User: How does this starting nanobody sit on its target, the DNA-binding protein VF530 from Pseudoalteromonas?

Target sequence: MSNEELFGNNPLQGVKLEQVVSELVDQYGWELLHAYLQLNCFKNNPDLKSAAKFLRKTQWAQDKVENFYLYRLKNLPKPDDVQYQLPPRDRVIPEDHKPGEPCELSFSDAKRIQAKKEAKDRARTRKQRSNETNPWGN

Starting nanobody: QVQLQESGGGLVQAGGSLRLSCKASGIVSRIYLTTWYRQAPGKERELVALIFSDGRANTVDSVKGRFTISRDNVQNTVYLEMNNLKPEDTAVYYCNARLKNSYDSYWGQGTQVTVSS

Advisor: It uses both its CDR loops and its framework. In CDR3, Arg98 forms a salt bridge with target Asp90, Asn101 lies against target Arg56 and Lys57, and Tyr103 meets target Leu17, Arg56 and Arg89. Binder Leu33, Leu47, Leu50 and Asn58 cover the target stretch from Val82 to Pro87, while framework Tyr37, Arg45 and Trp107 gather around target Leu6 and Phe7.

Numbering runs sequentially along each chain and follows no antibody scheme. All structures and outcomes here come from structure prediction, and none has been tested experimentally.

User: With the starting design as the parent, what does R98K in CDR3 do?

Advisor: Predicted binding is sharply reduced. The parent's Arg98 pairs with target Asp90, whereas the mutant has no reliable placement on the target. Lysine keeps the positive charge, so the site probably needs arginine's longer reach or its flat group of hydrogen bond donors.

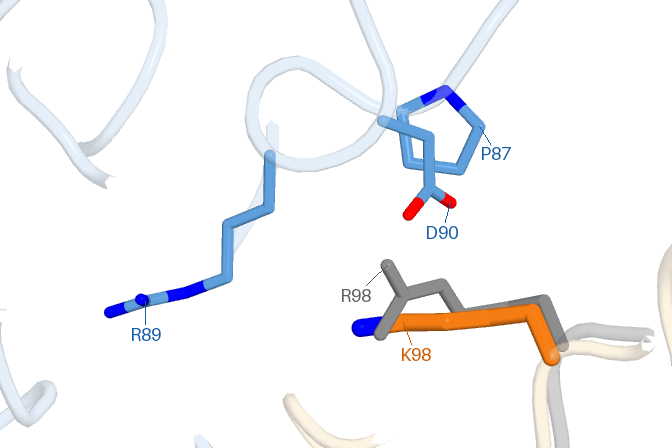
R98K is shown near target Pro87, Arg89 and Asp90, with the old side chain gray, the new one orange and the target's residues blue. Only one of the repeated predictions is pictured each time, with dashes for its possible hydrogen bonds; the discussion ignores those that don't recur across predictions.

User: What about N101Q in the same loop?

Advisor: This mutant ranks far worse. Binder Asn101 rests on target Arg56 and Lys57, and its backbone hydrogen bonds to target Gln59. With glutamine, the complex becomes uncertain. The extra methylene may push the amide out of a closely fitted space.

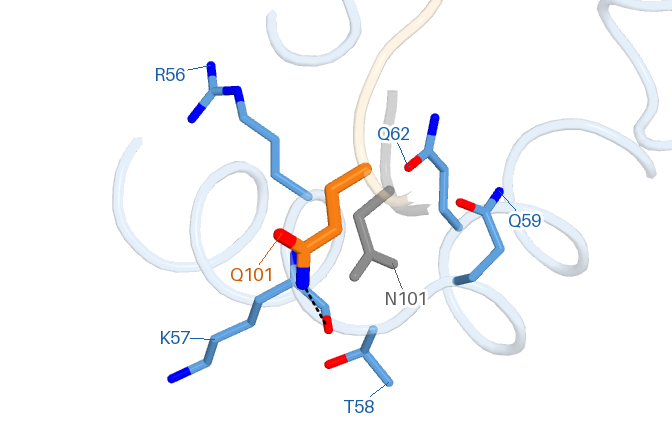
N101Q is shown beside the target stretch from Arg56 to Gln59, along with Gln62.

User: How does L33A in CDR1 fare?

Advisor: It brings a large predicted loss. Binder Leu33 sits against target Pro87, and the alanine mutant finds no convincing way to dock. A lone methyl is probably too small to cover the nonpolar proline ring.

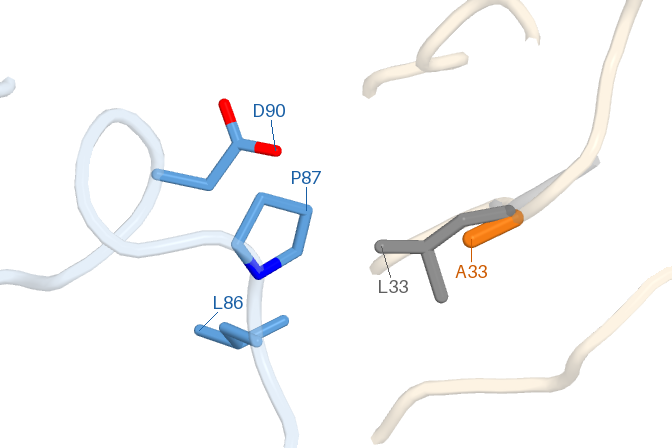
L33A is laid onto the parent's pose, near target Leu86, Pro87 and Asp90.

User: And N58Q in CDR2?

Advisor: Predicted affinity falls steeply. Binder Asn58 touches target Val82 and Gln85, but the mutant's position is too uncertain to assign contacts. Since both side chains end in an amide, length is the likely difficulty.

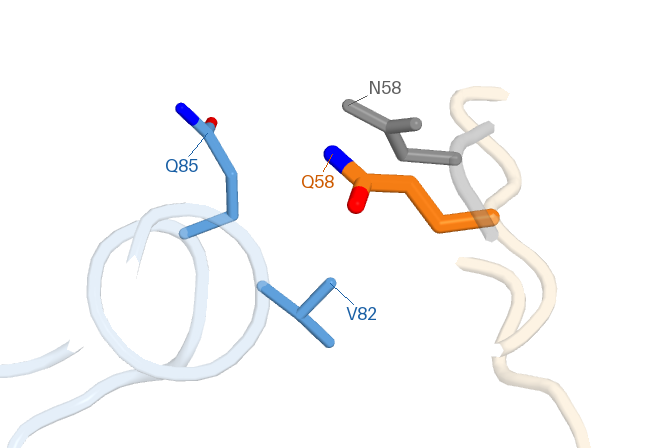
N58Q appears with target Val82 and Gln85.

User: What happens next door with A57T?

Advisor: It ranks far below the parent. Binder Ala57 has no consistent contact with the target, yet threonine leaves the nanobody without a dependable pose. The contacts do not explain this result.

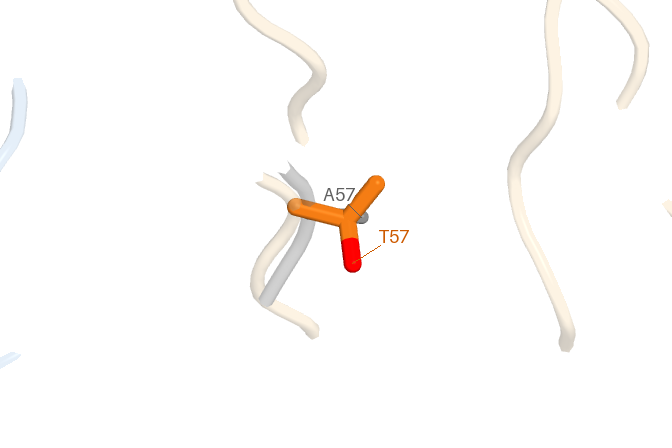
A57T is shown with no target residue close enough to draw.

User: What does L33I do?

Advisor: Predicted binding is improved, and this mutant becomes the parent. Ile33 meets target Pro87 just as leucine does. Elsewhere, binder Arg45 gains a hydrogen bond to the backbone of target Leu6 and a contact with target Val92, and binder Tyr94 reaches target Leu6. Branching nearer the backbone may let the whole nanobody settle more snugly.

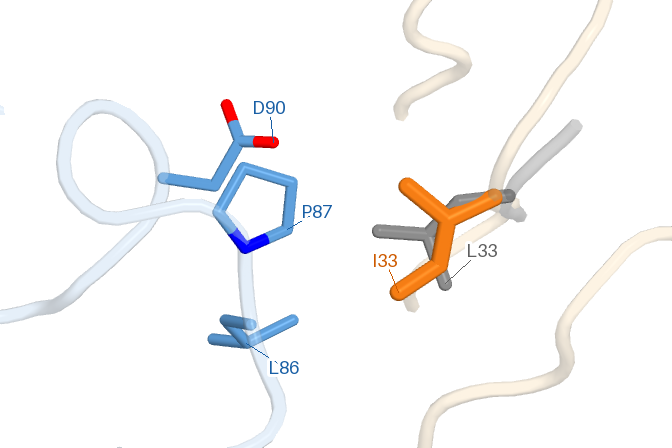
L33I is shown with target Leu86, Pro87 and Asp90.

User: On that parent, how does Y103R in CDR3 rank?

Advisor: Far worse. The parent's Tyr103 lies against target Lys16, Leu17, Arg56 and Arg89, and no clear complex emerges with arginine. Losing the tyrosine's fit is a likely cause, perhaps compounded by placing a positive charge among three others.

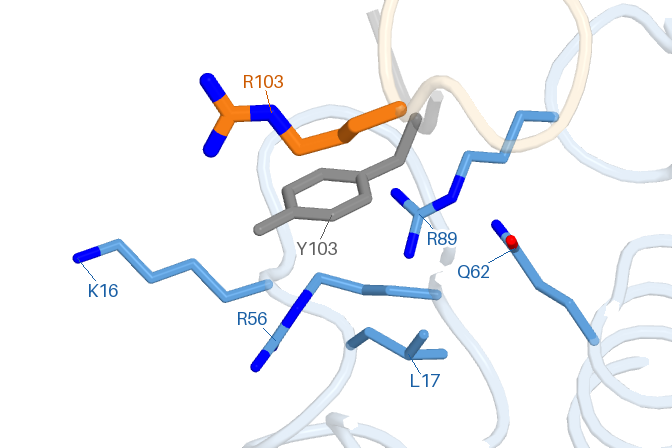
Y103R is shown among target Lys16, Leu17, Arg56, Gln62 and Arg89.

User: And Y103F?

Advisor: Predicted binding is greatly reduced here too. Phenylalanine keeps the ring that meets target Leu17 and its basic neighbours, but the mutant cannot be placed reliably. This suggests that the hydroxyl matters, although the contacts show no specific hydrogen bond for it.

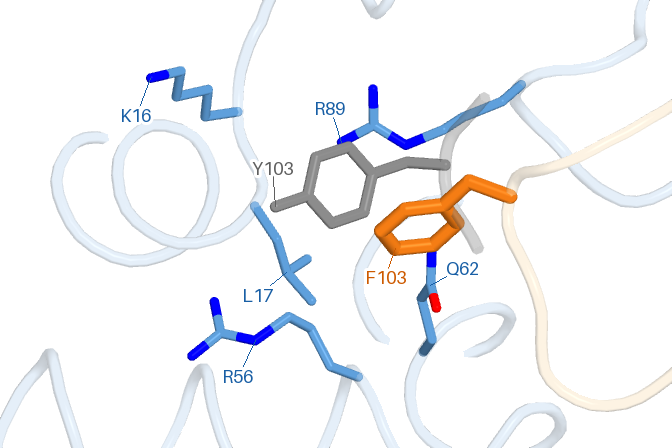
Y103F appears with target Lys16, Leu17, Arg56, Gln62 and Arg89.

User: What comes of L99I, also in CDR3?

Advisor: A large predicted loss. Binder Leu99 only grazes target Gln59, so direct contact hardly explains why the mutant's docking becomes uncertain. Isoleucine's branch beside the backbone might disturb the loop that carries Arg98.

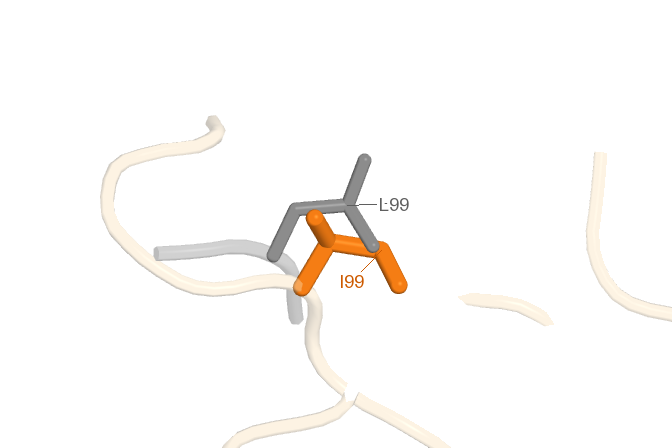
L99I is shown without target residues, as none is near enough.

User: How about F52W in CDR2?

Advisor: Predicted binding is essentially unchanged, so the parent keeps Phe52. The larger tryptophan turns a glancing touch on target Gln85 into real packing, but binder Asn101 loses a hydrogen bond to the backbone of target Gln59. The two effects may cancel.

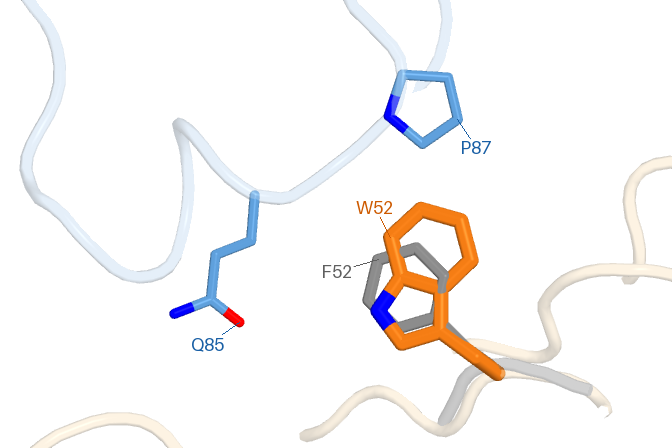
F52W is shown beside target Gln85 and Pro87.

User: What does the replacement N101D do?

Advisor: Predicted affinity falls sharply. In this parent, Asn101 touches target Lys57 and hydrogen bonds with target Gln59, including its backbone. The aspartate mutant has no trustworthy pose. A negative charge might seem suited to the nearby lysine, but aspartate's side chain cannot donate a hydrogen bond. Together with N101Q, this points to a need for a short amide.

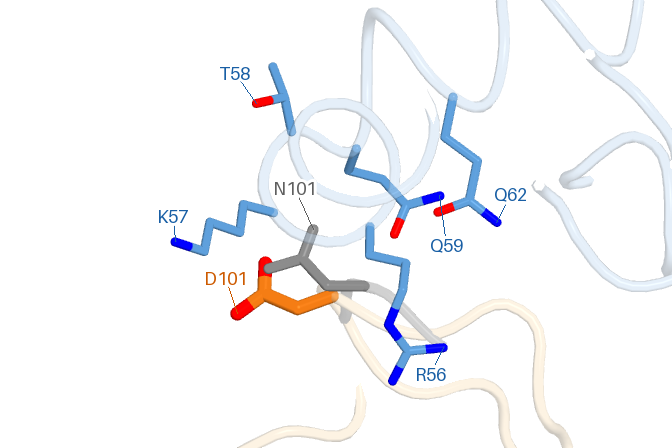
N101D is laid onto the parent's pose, near target Arg56, Lys57, Thr58, Gln59 and Gln62.

User: And I33D?

Advisor: The mutant ranks far worse. Binder Ile33 covers target Pro87, while aspartate gives no well-defined complex. Burying a carboxylate against proline would cost it its surrounding water, and nearby target Asp90 may repel it.

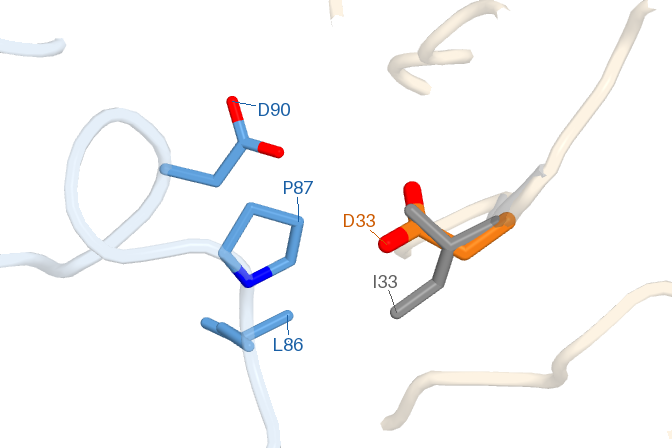
I33D is overlaid on the parent's pose, with target Leu86, Pro87 and Asp90.

User: What happens with L50F in CDR2?

Advisor: Predicted affinity rises, and Phe50 joins Ile33 in the parent. Leucine reaches only target Leu86, whereas phenylalanine spans target Val82, Gln85 and Leu86. Binder Thr35, Arg45 and Leu47 lose their respective contacts with target Leu86, Val92 and Val82, but the ring's broader cover of this largely nonpolar patch seems to outweigh that.

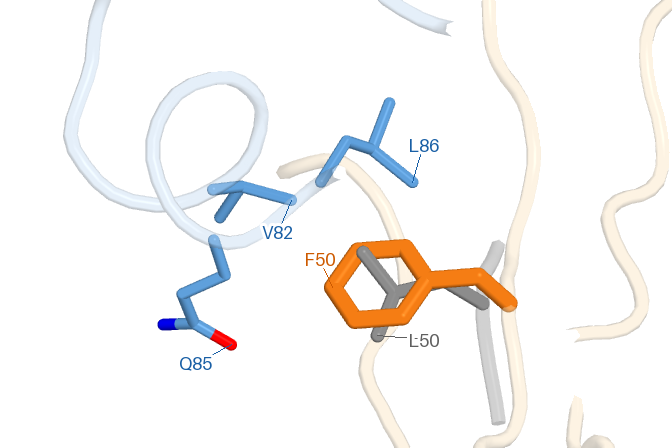
L50F is shown against target Val82, Gln85 and Leu86.

User: How does I33V compare with this parent?

Advisor: It gives a predicted gain, so Val33 is carried forward with Phe50. Valine keeps the contact with target Pro87, and binder Thr35 regains target Leu86. Valine branches like isoleucine but is one carbon smaller, which may let its neighbours approach while the proline stays covered.

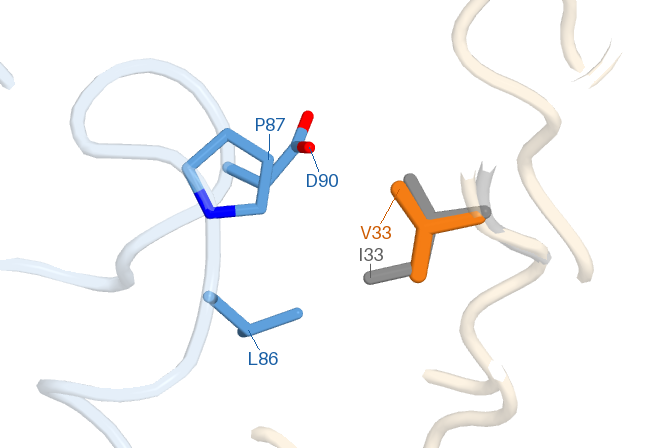
I33V appears with target Leu86, Pro87 and Asp90.

User: What about L99A?

Advisor: It ranks about level with the parent and is not kept. Binder Leu99 has no lasting target contact in this parent, and alanine only brushes target Gln59. Bulk appears dispensable here, which fits the idea that L99I suffers from its shape, though the two mutants have different parents.

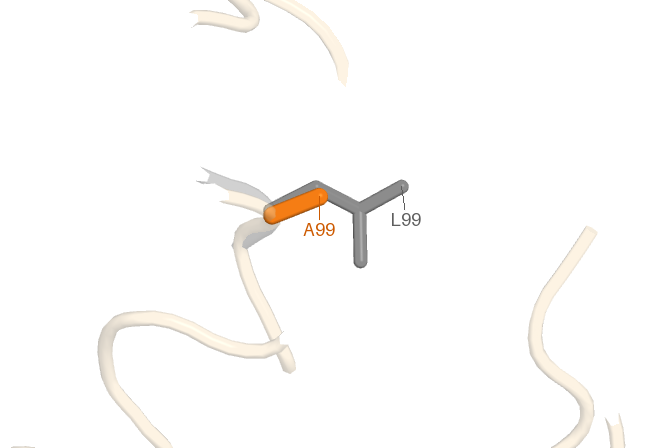
L99A is shown with no target residue within drawing range.

User: And N96V, at the base of CDR3?

Advisor: Predicted affinity holds about steady, and the parent keeps Asn96. Asparagine makes marginal contact with target Phe7 and Asp90, and valine makes none that persists. The position seems to contribute little directly.

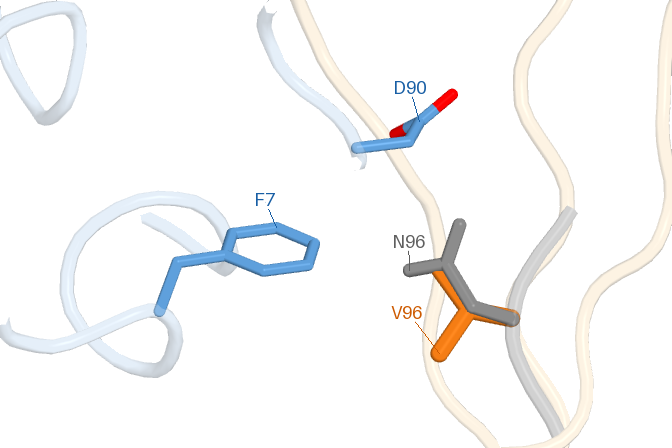
N96V is shown near target Phe7 and Asp90.

User: What does R98F do?

Advisor: Predicted binding is strongly reduced. Phenylalanine still touches target Pro87 and Asp90, but lacks arginine's salt bridge and its contact with target Arg89. The nanobody also shifts: its Phe52 leaves target Pro87, its Tyr103 leaves target Lys16, and its Asn58 loses a hydrogen bond to target Gln85. Taken with R98K, this suggests that both the charge and the shape of arginine matter.

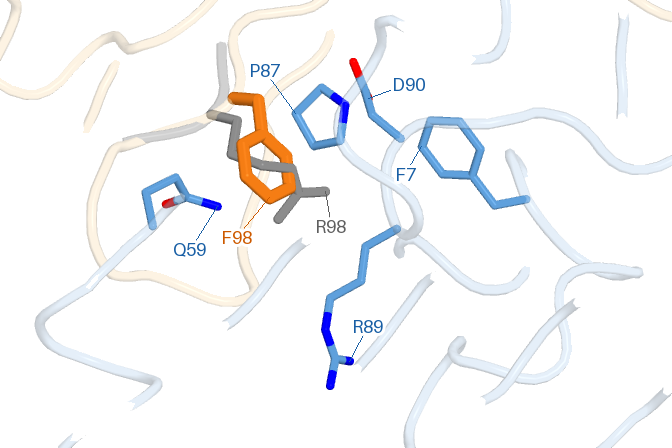
R98F is shown among target Phe7, Gln59, Pro87, Arg89 and Asp90.

User: How does S102Y in CDR3 fare?

Advisor: Its ranking is much the same, so Ser102 stays. Both serine and tyrosine merely skim target Gln59 and Gln62, and the added ring apparently finds no surface to settle on.

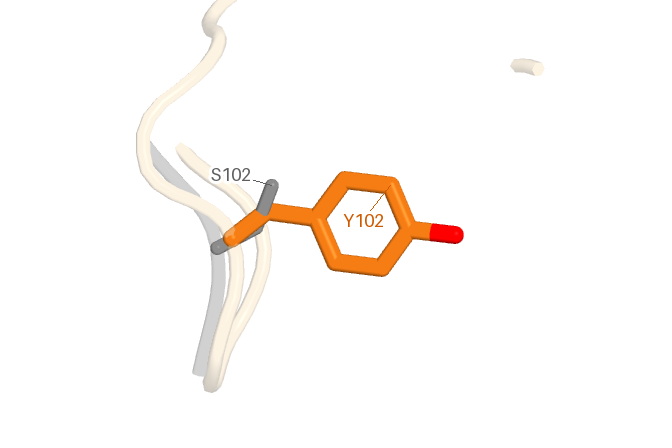
S102Y is shown with no target residue near enough to include.

User: Which design ranks best overall?

Advisor: The one carrying L33V, reached by way of isoleucine, and L50F. It ranks far better than the starting design, and its interface is predicted with confidence.

Final nanobody: QVQLQESGGGLVQAGGSLRLSCKASGIVSRIYVTTWYRQAPGKERELVAFIFSDGRANTVDSVKGRFTISRDNVQNTVYLEMNNLKPEDTAVYYCNARLKNSYDSYWGQGTQVTVSS

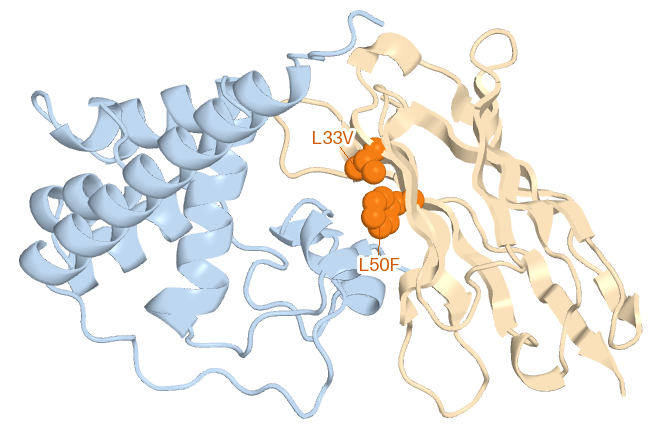
The whole final complex is shown with the target pale blue, the binder pale orange and the side chains that differ from the start as orange spheres.

User: What does this target want from a binder?

Advisor: The predictions favor well-fitted nonpolar side chains along the target stretch from Val82 to Pro87. That means a compact, branched valine at binder position 33 against target Pro87, and phenylalanine at binder position 50 across target Val82, Gln85 and Leu86.

They also favor keeping a precise set of polar residues on the binder: Arg98 for the salt bridge to target Asp90, Asn101 and Asn58 as short amides facing target Gln59 and Gln85 respectively, and Tyr103, with its hydroxyl, against target Lys16, Leu17 and Arg89. Framework Tyr37, Arg45 and Trp107 cover target Leu6 and Phe7 in the model, though no mutant tests them.

The replacements to avoid, on these predictions, are alanine or aspartate at binder position 33, lysine or phenylalanine at 98, glutamine at 58 or 101, aspartate at 101, and arginine or phenylalanine at 103. Threonine at 57 and isoleucine at 99, both branched beside the backbone, also bring large predicted losses, even though those positions hardly meet the target. At the margins of the interface, larger aromatic side chains at 52 or 102 are tolerated but offer no predicted gain.